Changes to a Nanobody That Targets Bacterial Dihydrofolate Reductase

The target is bacterial dihydrofolate reductase, an enzyme that makes the tetrahydrofolate cells need to build DNA.

Target sequence: MIRSMIAAMGKNRVIGQNNQMMWHLPLEYKYFKETTMGHCLIMGRKNYEAQGRLLPGRTNIIVTRKKDFEVDGAIIVHSIEEGLEVARGHQETEVFIIGGGEIYRQSLDLVDRIYLTEVDFEQEGDVYFPNFDESLFEKKELMHQGVSEKNKLAWTAYLYKRI

Starting nanobody sequence: QVQLVESGGGSVQAGGSLRLSCAASGSSISTYTMGWYRQAPGKQRELVAAIDSEGITNYADFVKGRFTISRDNAKNTVYLQMNSLKPEDTAVYYCKAILPGGSSGYVAYSYWGQGTQVTVSS

Modelled complex:
């Protein structure tokens, strides 16, 4: 089973501020949906609560320390490692860890792949994608989207594969 | 920023119908996932229905086909048609706008309305 992270960040690694995204990129969201469709997703409880619903067509696995947390149609786990084991039990070929910031930080040493979108955006926030040693990975560009009517910021999606 | 104002709440007899509206201002909701939530006294706020920017809907199990969520992006408004109401549906109903997180994980922006009371009498 391939263990993957997927994230988008600004040029300064910013992800958001005050539990909010700092950009609107509908085509980057479409890329995210198509990349993850049919797969298991591992997410933090606060990320789930911010979304307010389960993501359609994907197995939703929610990581929380709360013992009595339940969501109809979701799988509740208490560690990222437990979430990875649940995905294996579903015969998963590639599981995606989708955040937030604390979940990304805990997952860096566990993953085989990092799908990382760099957005042409550079403002300060309070959540940042963790630094990692890029020399441990082979980097490939998957997709680039320039500024357009629907996407006000250019972005490039990269795939980092652990060597 | 998005501001949300709910309307259409009130009192109704069991078996009756209400239509809730959520008017958005400040920005277009066309790219947002919109949802209706409810909270009864002493209970946690719970999802009732959601609709994404492509029109895909999902409903809580307790809805059982009685409620329908819809959106009108031209009017910047979301609706909840509530039929066959039960006393258990008595709650404050909230509208929520959620900007999808994309590859940032689900670090989404969300905005709440102030709520509208629905009371269903036996």
């Amino acid at each position: 089973m391939i263990r993957s992270m997927i994230a988008a960040m600004g040029k300064n690694r910013v992800i958001g501020q005050n539990n909010q995204m700092m950009w609107h990129l509908p085509l980057e969201y479409k890329y995210f949906k198509e990349t993850t469709m049919g797969h298991c997703l591992i997410m933090g409880r606060k990320n789930y609560e911010a979304q307010g619903r389960l993501l359609p067509g994907r197995t939703n696995i929610i990581v929380t320390r709360k013992k009595d947390f339940e969501v109809d149609g979701a799988i509740i786990v208490h560690s990222i490692e437990e979430g990875l084991e649940v995905a294996r039990g579903h015969q998963e070929t590639e599981v995606f860890i989708i955040g937030g910031g604390e979940i990304y930080r805990q997952s860096l040493d566990l993953v085989d792949r990092i799908y990382l979108t760099e957005v042409d955006f550079e403002q300060e926030g309070d959540v940042y994608f963790p630094n990692f040693d890029e020399s441990l990975f082979e980097k490939k560009e998957l997709m680039h989207q320039g500024v357009s009517e629907k996407n006000k910021l250019a972005w490039t999606a990269y795939l980092y594969k652990r060597i | 920023q998005v501001q949300l104002v709910e309307s259409g709440g009130g009192s109704v007899q069991a078996g009756g119908s209400l239509r809730l509206s959520c008017a958005a201002s400040g920005s277009s909701i066309s790219t947002y996932t919109m949802g209706w939530y409810r909270q009864a006294p002493g209970k946690q706020r719970e999802l009732v229905a959601a609709i994404d920017s492509e029109g895909i809907t999902n409903y809580a199990d307790f809805v059982k086909g009685r409620f329908t969520i819809s959106r009108d992006n031209a009017k910047n408004t979301v609706y909840l048609q509530m039929n066959s109401l039960k006393p258990e549906d008595t709650a404050v109903y909230y509208c929520k706008a959620i900007l999808p997180g994309g590859s940032s994980g689900y670090v989404a922006y969300s905005y709440w309305g102030q709520g509208t009371q629905v009371t269903v009498s036996s």

The structures and the effects described here were all computed by a structure prediction model, and none has been tested by experiment. Residues are numbered sequentially along each chain, not by an antibody numbering scheme.

The first candidate carried the mutation Tyr106→Arg. Tyr106 sits in CDR3, the nanobody's third binding loop, and in the starting design its ring rested against the target's Asn47. The candidate ranked about level with the starting design, which therefore remained the working design. Arg106 was modelled with a side-chain hydrogen bond to the backbone of the target's Ile15, and it lay against Met21, Asn47 and Ala50. Elsewhere, the binder's Ser103 lost its contact with the target's Ile6. Arginine is long and can combine hydrogen bonding with packing, which may be why it could replace an aromatic ring here without a predicted loss.

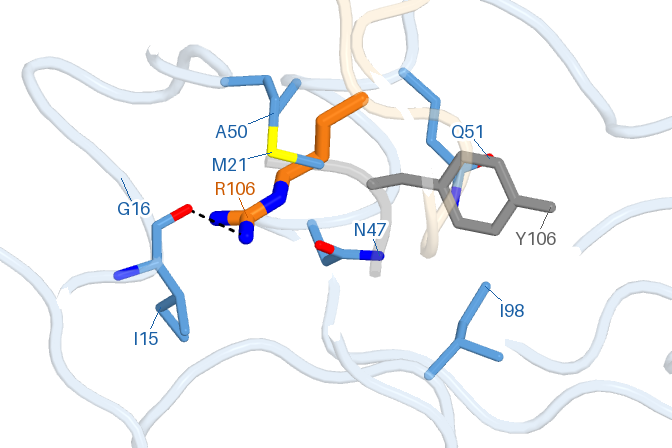
Close-up of Tyr106→Arg near the target's Ile15, Met21, Asn47 and Ala50, with the old side chain in gray, the new one in orange and the target's residues in blue. Only one of the repeated predictions is pictured each time, with dashes for its possible hydrogen bonds; the discussion ignores those that don't recur across predictions.

The next candidate carried Tyr111→Arg. Tyr111 lies at the far end of CDR3, and it made no lasting contact with the target. This candidate ranked higher than the starting design, and Arg111 was carried forward. The new arginine made no lasting contact either. The one recorded change was at the binder's Tyr106, which now also lay against the target's Asn19. The contacts do not explain the predicted gain, so it is best remembered as a result without a known cause.

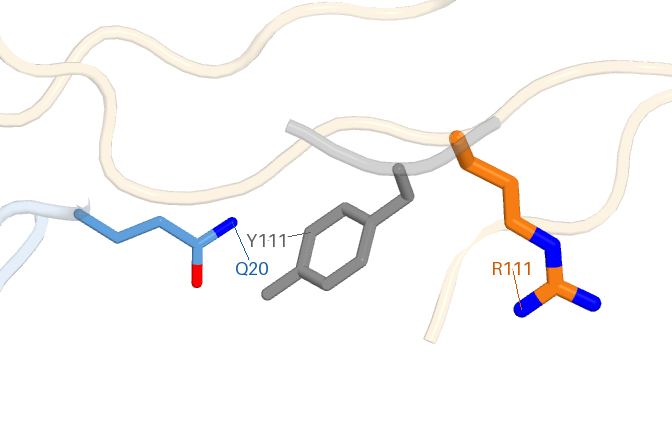
Close-up of Tyr111→Arg, with the target's Gln20 drawn nearby.

Ala108→Val came next, also in CDR3. Ala108 had placed its small side chain against the target's His24. The mutation was predicted to stabilize the complex, and Val108 joined the working design. Valine kept the contact with His24, and its backbone now formed a hydrogen bond to Gln20. The binder's Pro100 also came to rest on His24, while Asn58 gave up a hydrogen bond to the target's Arg53. A likely reason for the gain is size: valine is nonpolar like alanine but covers more surface.

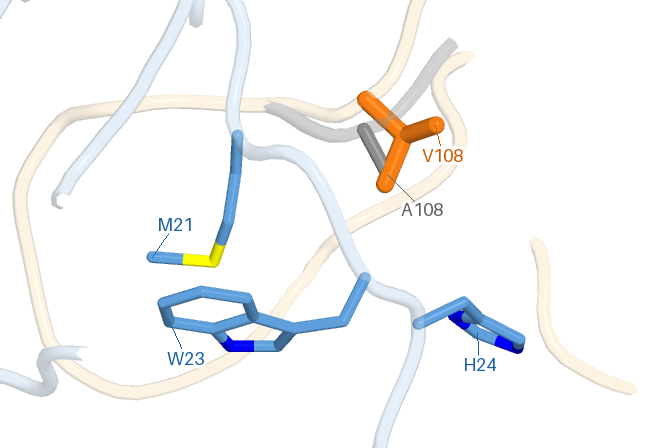
Close-up of Ala108→Val beside the target's Met21, Trp23 and His24.

Tyr106→Arg was then tried again, now in the improved background. Here Tyr106 had a richer set of partners than before. It lay against the target's Ile15, Asn19, Gln20, Met21 and Gly100, and its side chain formed a hydrogen bond to the backbone of the target's Gly101. There was again no clear predicted change, and the working design kept its tyrosine. Arg106 contacted Met21, Asn47 and Ala50 and formed a hydrogen bond to Asn47. Backbone hydrogen bonds appeared from the binder's Gly105 to Arg53 and between Val107 and Ala50. In exchange, Tyr37 lost its bond to the backbone of Gly52, Ile56 lost its contact with Pro56, and Pro100 lost its contact with His24. The even result may reflect gains and losses that roughly cancelled.

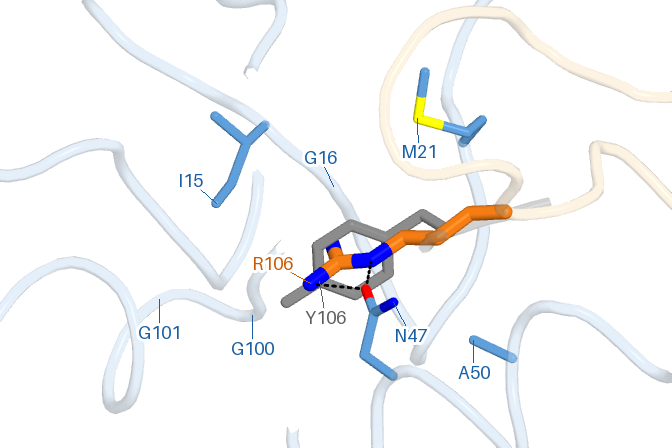
Close-up of Tyr106→Arg in the later background, with the target's Met21, Asn47, Ala50 and Gly101 among the residues drawn.

Thr33→Val moved attention to CDR1, the first binding loop, where Thr33 rested against the target's Arg53. The candidate ranked about the same as the working design, and threonine stayed. Val33 kept the contact with Arg53, although Pro100 no longer touched His24 and the backbone pairing between the binder's Gly101 and the target's Leu25 was gone. Threonine and valine are close in size, which probably explains why the exchange made so little difference.

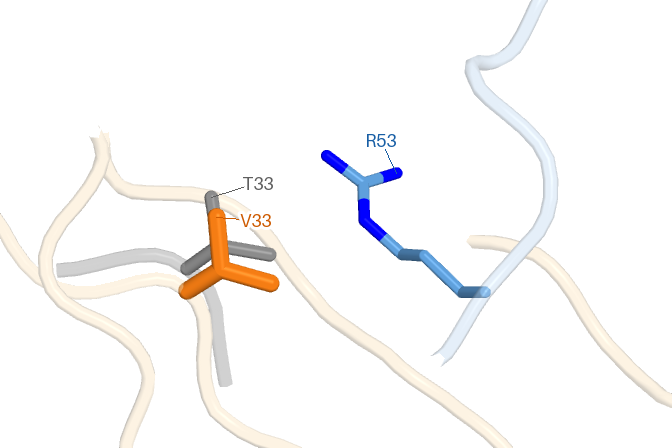
Close-up of Thr33→Val against the target's Arg53.

A triple candidate followed, Leu99→Tyr/Tyr106→Gln/Tyr109→Phe, all in CDR3. Leu99 lay against the target's His24, Tyr106 had the broad contacts already described, and Tyr109 only grazed Gln20. The candidate ranked far lower than the working design and was set aside. Tyr99 still reached His24, but Gln106 made only slight contact with Ile15, Gly16 and Asn47, and Phe109 had no lasting partner. Backbone hydrogen bonds linking the binder's Ser103 to Ala8 and Gly105 to the target's Ile98 were also lost. Glutamine is smaller than tyrosine and has no ring, so it may have left position 106 poorly filled, but three mutations made together cannot be separated.

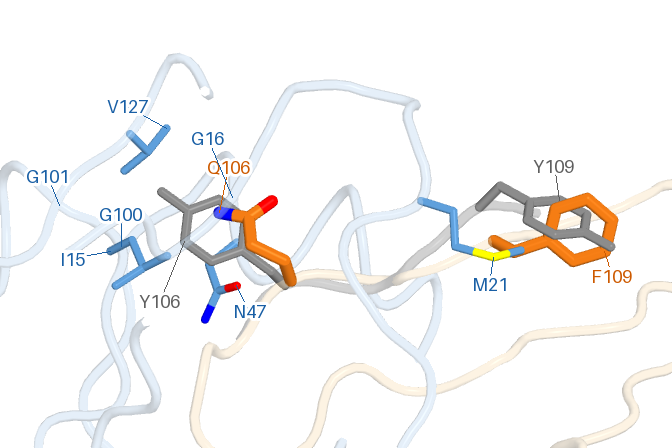
Close-up of Tyr106→Gln and Tyr109→Phe, with the target's Ile15, Gly16, Met21 and Asn47 among the residues drawn.

The next triple was Thr33→Val/Tyr106→Arg/Val108→Ala. Thr33 touched Arg53 and Tyr106 spanned its wide patch, while Val108 rested on His24 and its backbone was bonded to Gln20. A large predicted loss followed, and the working design did not change. Val33 kept Arg53 and Arg106 kept Met21 and Asn47, but Ala108 made only fleeting contact with Gln20, Met21, Trp23 and His24. The first two mutations had each been close to neutral alone in this same background. Suspicion therefore falls on the shorter alanine, though an effect of the combination cannot be excluded.

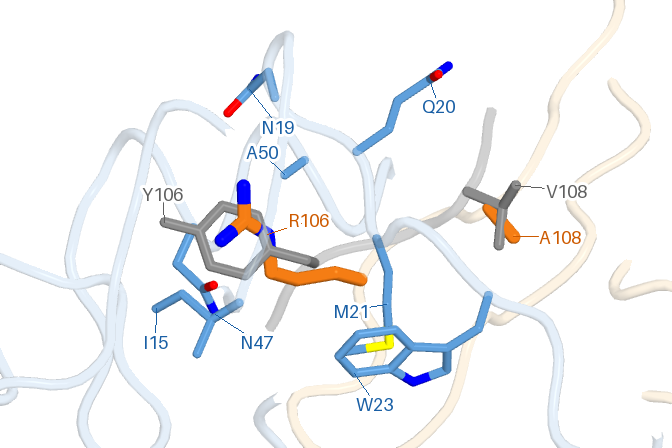
Close-up of Tyr106→Arg and Val108→Ala, with the target's Met21, Trp23, Asn47 and Ala50 among the residues drawn.

Thr33→Glu/Gly101→Tyr/Tyr106→Thr changed CDR1 and CDR3 together. Thr33 touched Arg53, the binder's Gly101 paired backbone to backbone with the target's Leu25, and Tyr106 had its usual neighbors. This candidate was predicted to destabilize the complex severely, and it was dropped. The model did not settle on a reliable placement for the nanobody, so no new contacts can be read. One possible cause is bulk, since tyrosine is far larger than the glycine it replaced, but the three mutations were never tested apart.

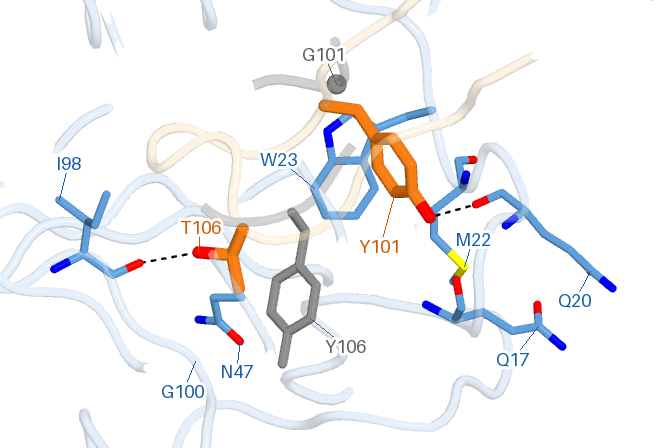
Close-up of Tyr106→Thr and Gly101→Tyr, with the target's Gln20, Trp23, Asn47 and Gly100 among the residues drawn.

In Asn58→Trp/Leu99→Asn/Pro100→Ile, one mutation fell in CDR2, the second binding loop, and two in CDR3. The side chain of Asn58 formed a hydrogen bond to the backbone of the target's Leu54 and lay beside Pro56. Leu99 sat on His24. Pro100 touched His24 and Tyr29, and its backbone bonded to His24. The candidate fell far below the working design, which was kept. Once more the predicted placement was too uncertain to interpret. Tryptophan is much bulkier than asparagine and may not have fitted, but the result cannot be assigned to any one of the three.

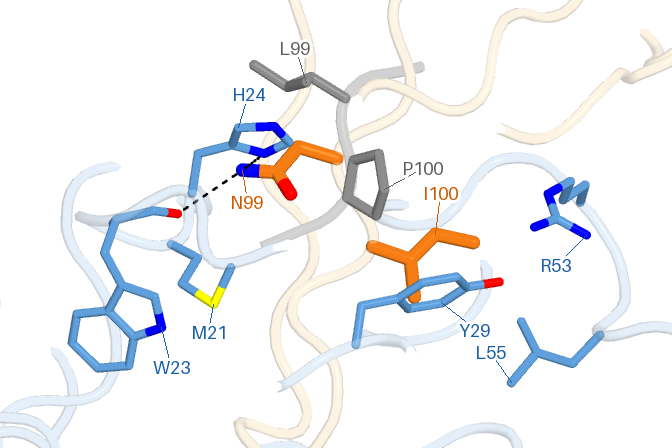
Close-up of Pro100→Ile and Leu99→Asn, with the target's Trp23, His24, Tyr29 and Arg53 among the residues drawn.

Leu99→Tyr/Pro100→Thr/Tyr106→Lys altered three CDR3 residues that all faced the target: Leu99 at His24, Pro100 at His24 and Tyr29, and Tyr106 across Ile15, Asn19, Gln20, Met21 and Gly100. The predicted loss was again large, and the working design stood. No trustworthy arrangement emerged, so the contacts offer no explanation. Replacing nonpolar Pro100 with polar threonine may have weakened its packing, but that remains a guess within a group of three.

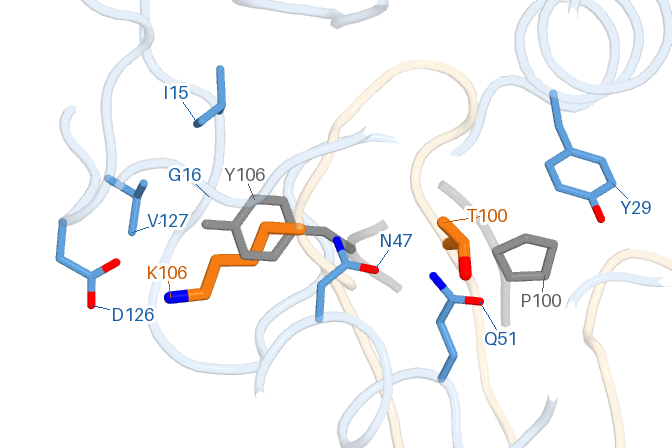
Close-up of Tyr106→Lys and Pro100→Thr, with the target's Ile15, Tyr29, Asn47 and Gln51 among the residues drawn.

A single mutation, Ile98→Pro, came next. The binder's Ile98 lies near the start of CDR3 and made only light contact with the target's Gln51. Even so, the candidate ranked far lower, and isoleucine was retained. The model no longer placed the nanobody with confidence. Proline restricts the backbone, so the mutation may have disturbed the shape of the loop more than any direct contact.

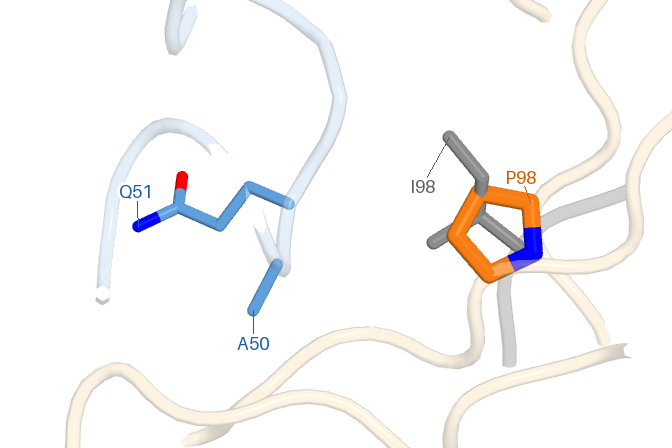
Close-up of Ile98→Pro near the target's Ala50 and Gln51.

Ser104→Leu tested a small residue in the middle of CDR3. Ser104 skimmed several target residues, among them Ile6, Met21, Phe32 and Tyr104, without settling firmly on any. The mutation brought a large predicted loss and was not kept. Leu104 did gain packing against Ile15 and a backbone hydrogen bond to the target's Tyr104. Meanwhile Pro100 lost both its packing and its backbone bond with His24, and the pairing between Gly101 and Leu25 disappeared. The larger side chain may have pushed the loop away from these contacts.

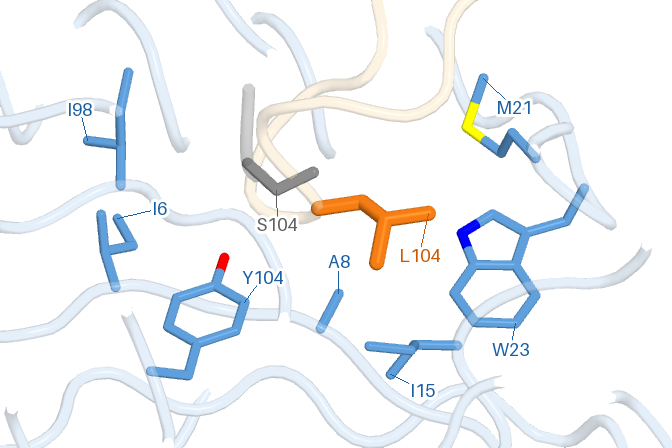
Close-up of Ser104→Leu, with the target's Ile6, Ile15, Met21 and Tyr104 among the residues drawn.

Lys96→Leu changed a charged residue at the beginning of CDR3. Lys96 passed close to the target's Glu49, Ala50 and Gly52, with only weak contact. The candidate was predicted to form a much less stable complex, so lysine stayed. Leu96 brushed only Gly52, and contacts from Ile56 to Pro56 and from Pro100 to His24 were lost. Leucine removes a positive charge near the negative Glu49, which may account for part of the loss.

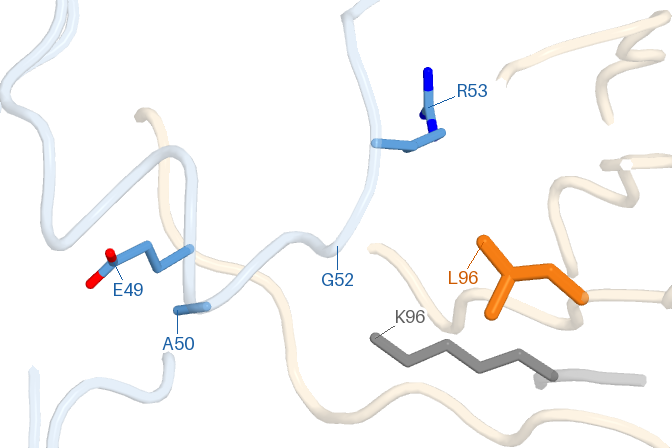
Close-up of Lys96→Leu near the target's Glu49, Ala50, Gly52 and Arg53.

Thr31→Gly/Val107→Leu/Tyr109→Val combined one CDR1 mutation with two in CDR3. Thr31 formed a hydrogen bond to His24 and lay against Pro26. Val107 paired through its backbone with Met21 and touched Ala50 and Gln51, and Tyr109 grazed Gln20. The candidate ranked far below the working design and was discarded. Gly31 had no lasting contact, Leu107 shifted to Asn19, Gln20 and Met21 without the backbone pairing, and Val109 touched its neighbors only lightly. The binder's Asp52 and Glu54 also lost their salt bridges with the target's Lys33, although Asp52 found a new one with Arg53. Glycine has no side chain to replace threonine's contacts, a plausible contributor that was not isolated.

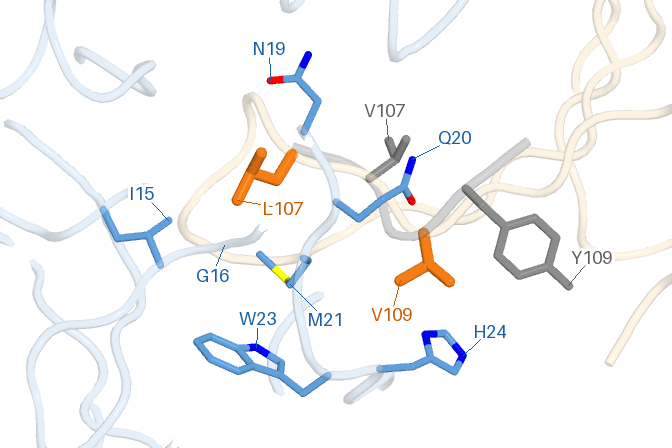
Close-up of Val107→Leu and Tyr109→Val, with the target's Asn19, Gln20, Met21 and His24 among the residues drawn.

The following candidate was Thr33→Val/Leu99→Lys/Tyr106→Arg. Before the change, Thr33 touched Arg53, Leu99 rested on His24, and Tyr106 covered its patch around Ile15 and Met21. The candidate ranked higher, and all three mutations entered the working design. Val33 and Lys99 kept the partners of the residues they replaced. Arg106 formed a side-chain hydrogen bond to the backbone of Ile15 and lay against Ile15, Met21, Asn47 and Ala50. Lys96 gained a hydrogen bond to the backbone of Gly52, and Ser103 now touched Ala8. Valine and arginine had each been neutral alone, so the predicted gain may come from Lys99 or from the three acting together.

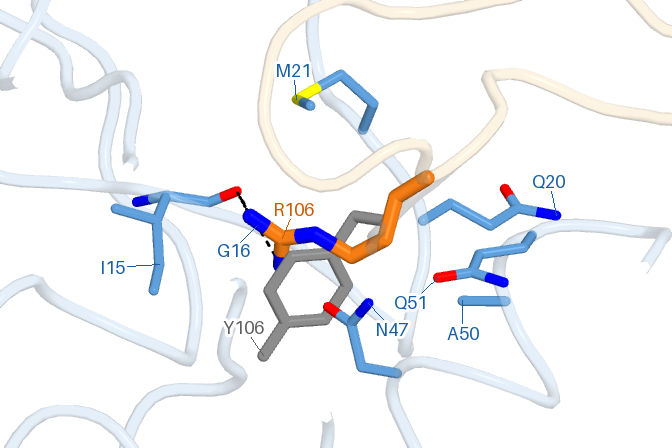
Close-up of Tyr106→Arg in the triple candidate, with the target's Ile15, Met21, Asn47 and Ala50 among the residues drawn.

Pro100→Ile was then tested alone. Pro100 touched His24 and Tyr29, with a backbone hydrogen bond to His24. The mutation was predicted to destabilize the complex strongly, and proline was kept. Ile100 held the backbone bond and the contact with Tyr29 but no longer packed against His24. Ser103 also lost Ala8, Ser104 lost its backbone bond to Asn47, and Arg106 lost its packing on Ile15. Both residues are nonpolar, so proline's rigid shape probably matters more here than its polarity.

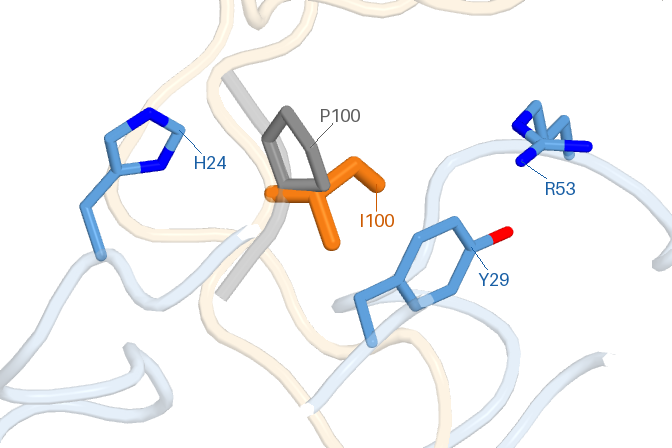
Close-up of Pro100→Ile beside the target's His24, Tyr29 and Arg53.

Lys99→Thr examined the newly introduced lysine, which lay against His24. The candidate ranked far lower, and the lysine remained. Thr99 still touched His24, while Arg106 lost its packing on Ile15. Threonine is shorter and uncharged, so the length or charge of lysine may be what counts, although no charged partner for it appears among the contacts.

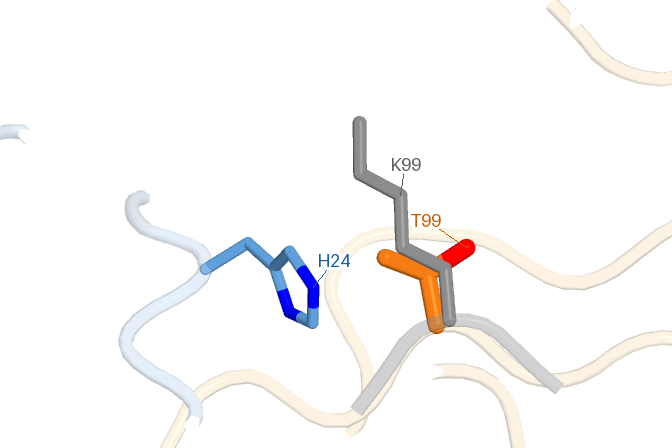
Close-up of Lys99→Thr beside the target's His24.

The best design overall was therefore the one carrying Thr33→Val, Leu99→Lys, Tyr106→Arg, Ala108→Val and Tyr111→Arg. It was predicted to rank far above the starting design.

Final nanobody sequence: QVQLVESGGGSVQAGGSLRLSCAASGSSISTYVMGWYRQAPGKQRELVAAIDSEGITNYADFVKGRFTISRDNAKNTVYLQMNSLKPEDTAVYYCKAIKPGGSSGRVVYSRWGQGTQVTVSS

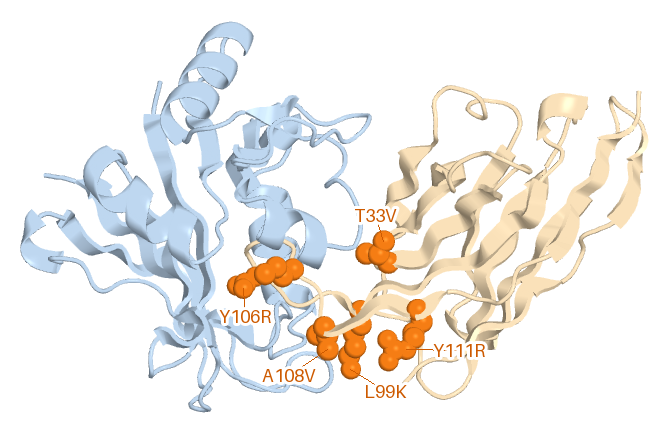
The whole final complex, with the target in pale blue, the binder in pale orange and the side chains that differ from the start shown as orange spheres.

For this target, the predictions favor a binder whose CDR3 carries most of the interface. Position 100 calls for proline against His24 and Tyr29, since even nonpolar isoleucine was costly. Position 108 favors valine over the smaller alanine. Position 106 suits a large side chain that can both pack and hydrogen bond: tyrosine and arginine were about equal alone, while glutamine, threonine and lysine appeared only in losing combinations. Lysine looks best at position 99 in the final background, where threonine failed, though its benefit over leucine was never isolated.

Several positions with weak contacts still mattered. The predictions favor keeping Lys96 near Glu49 and Gly52, a small serine at 104, and isoleucine rather than proline at 98. Position 33 accepts threonine or valine against Arg53. Arg111 is favored for reasons the contacts do not show. Asp52 and Glu54 face the target's positive Lys33, and Ser103 bonds to Glu28. None of these three was varied, so keeping them is a sensible default, not a tested rule. The main things to avoid are extra bulk at 104, a shortened side chain at 108 and any replacement of Pro100.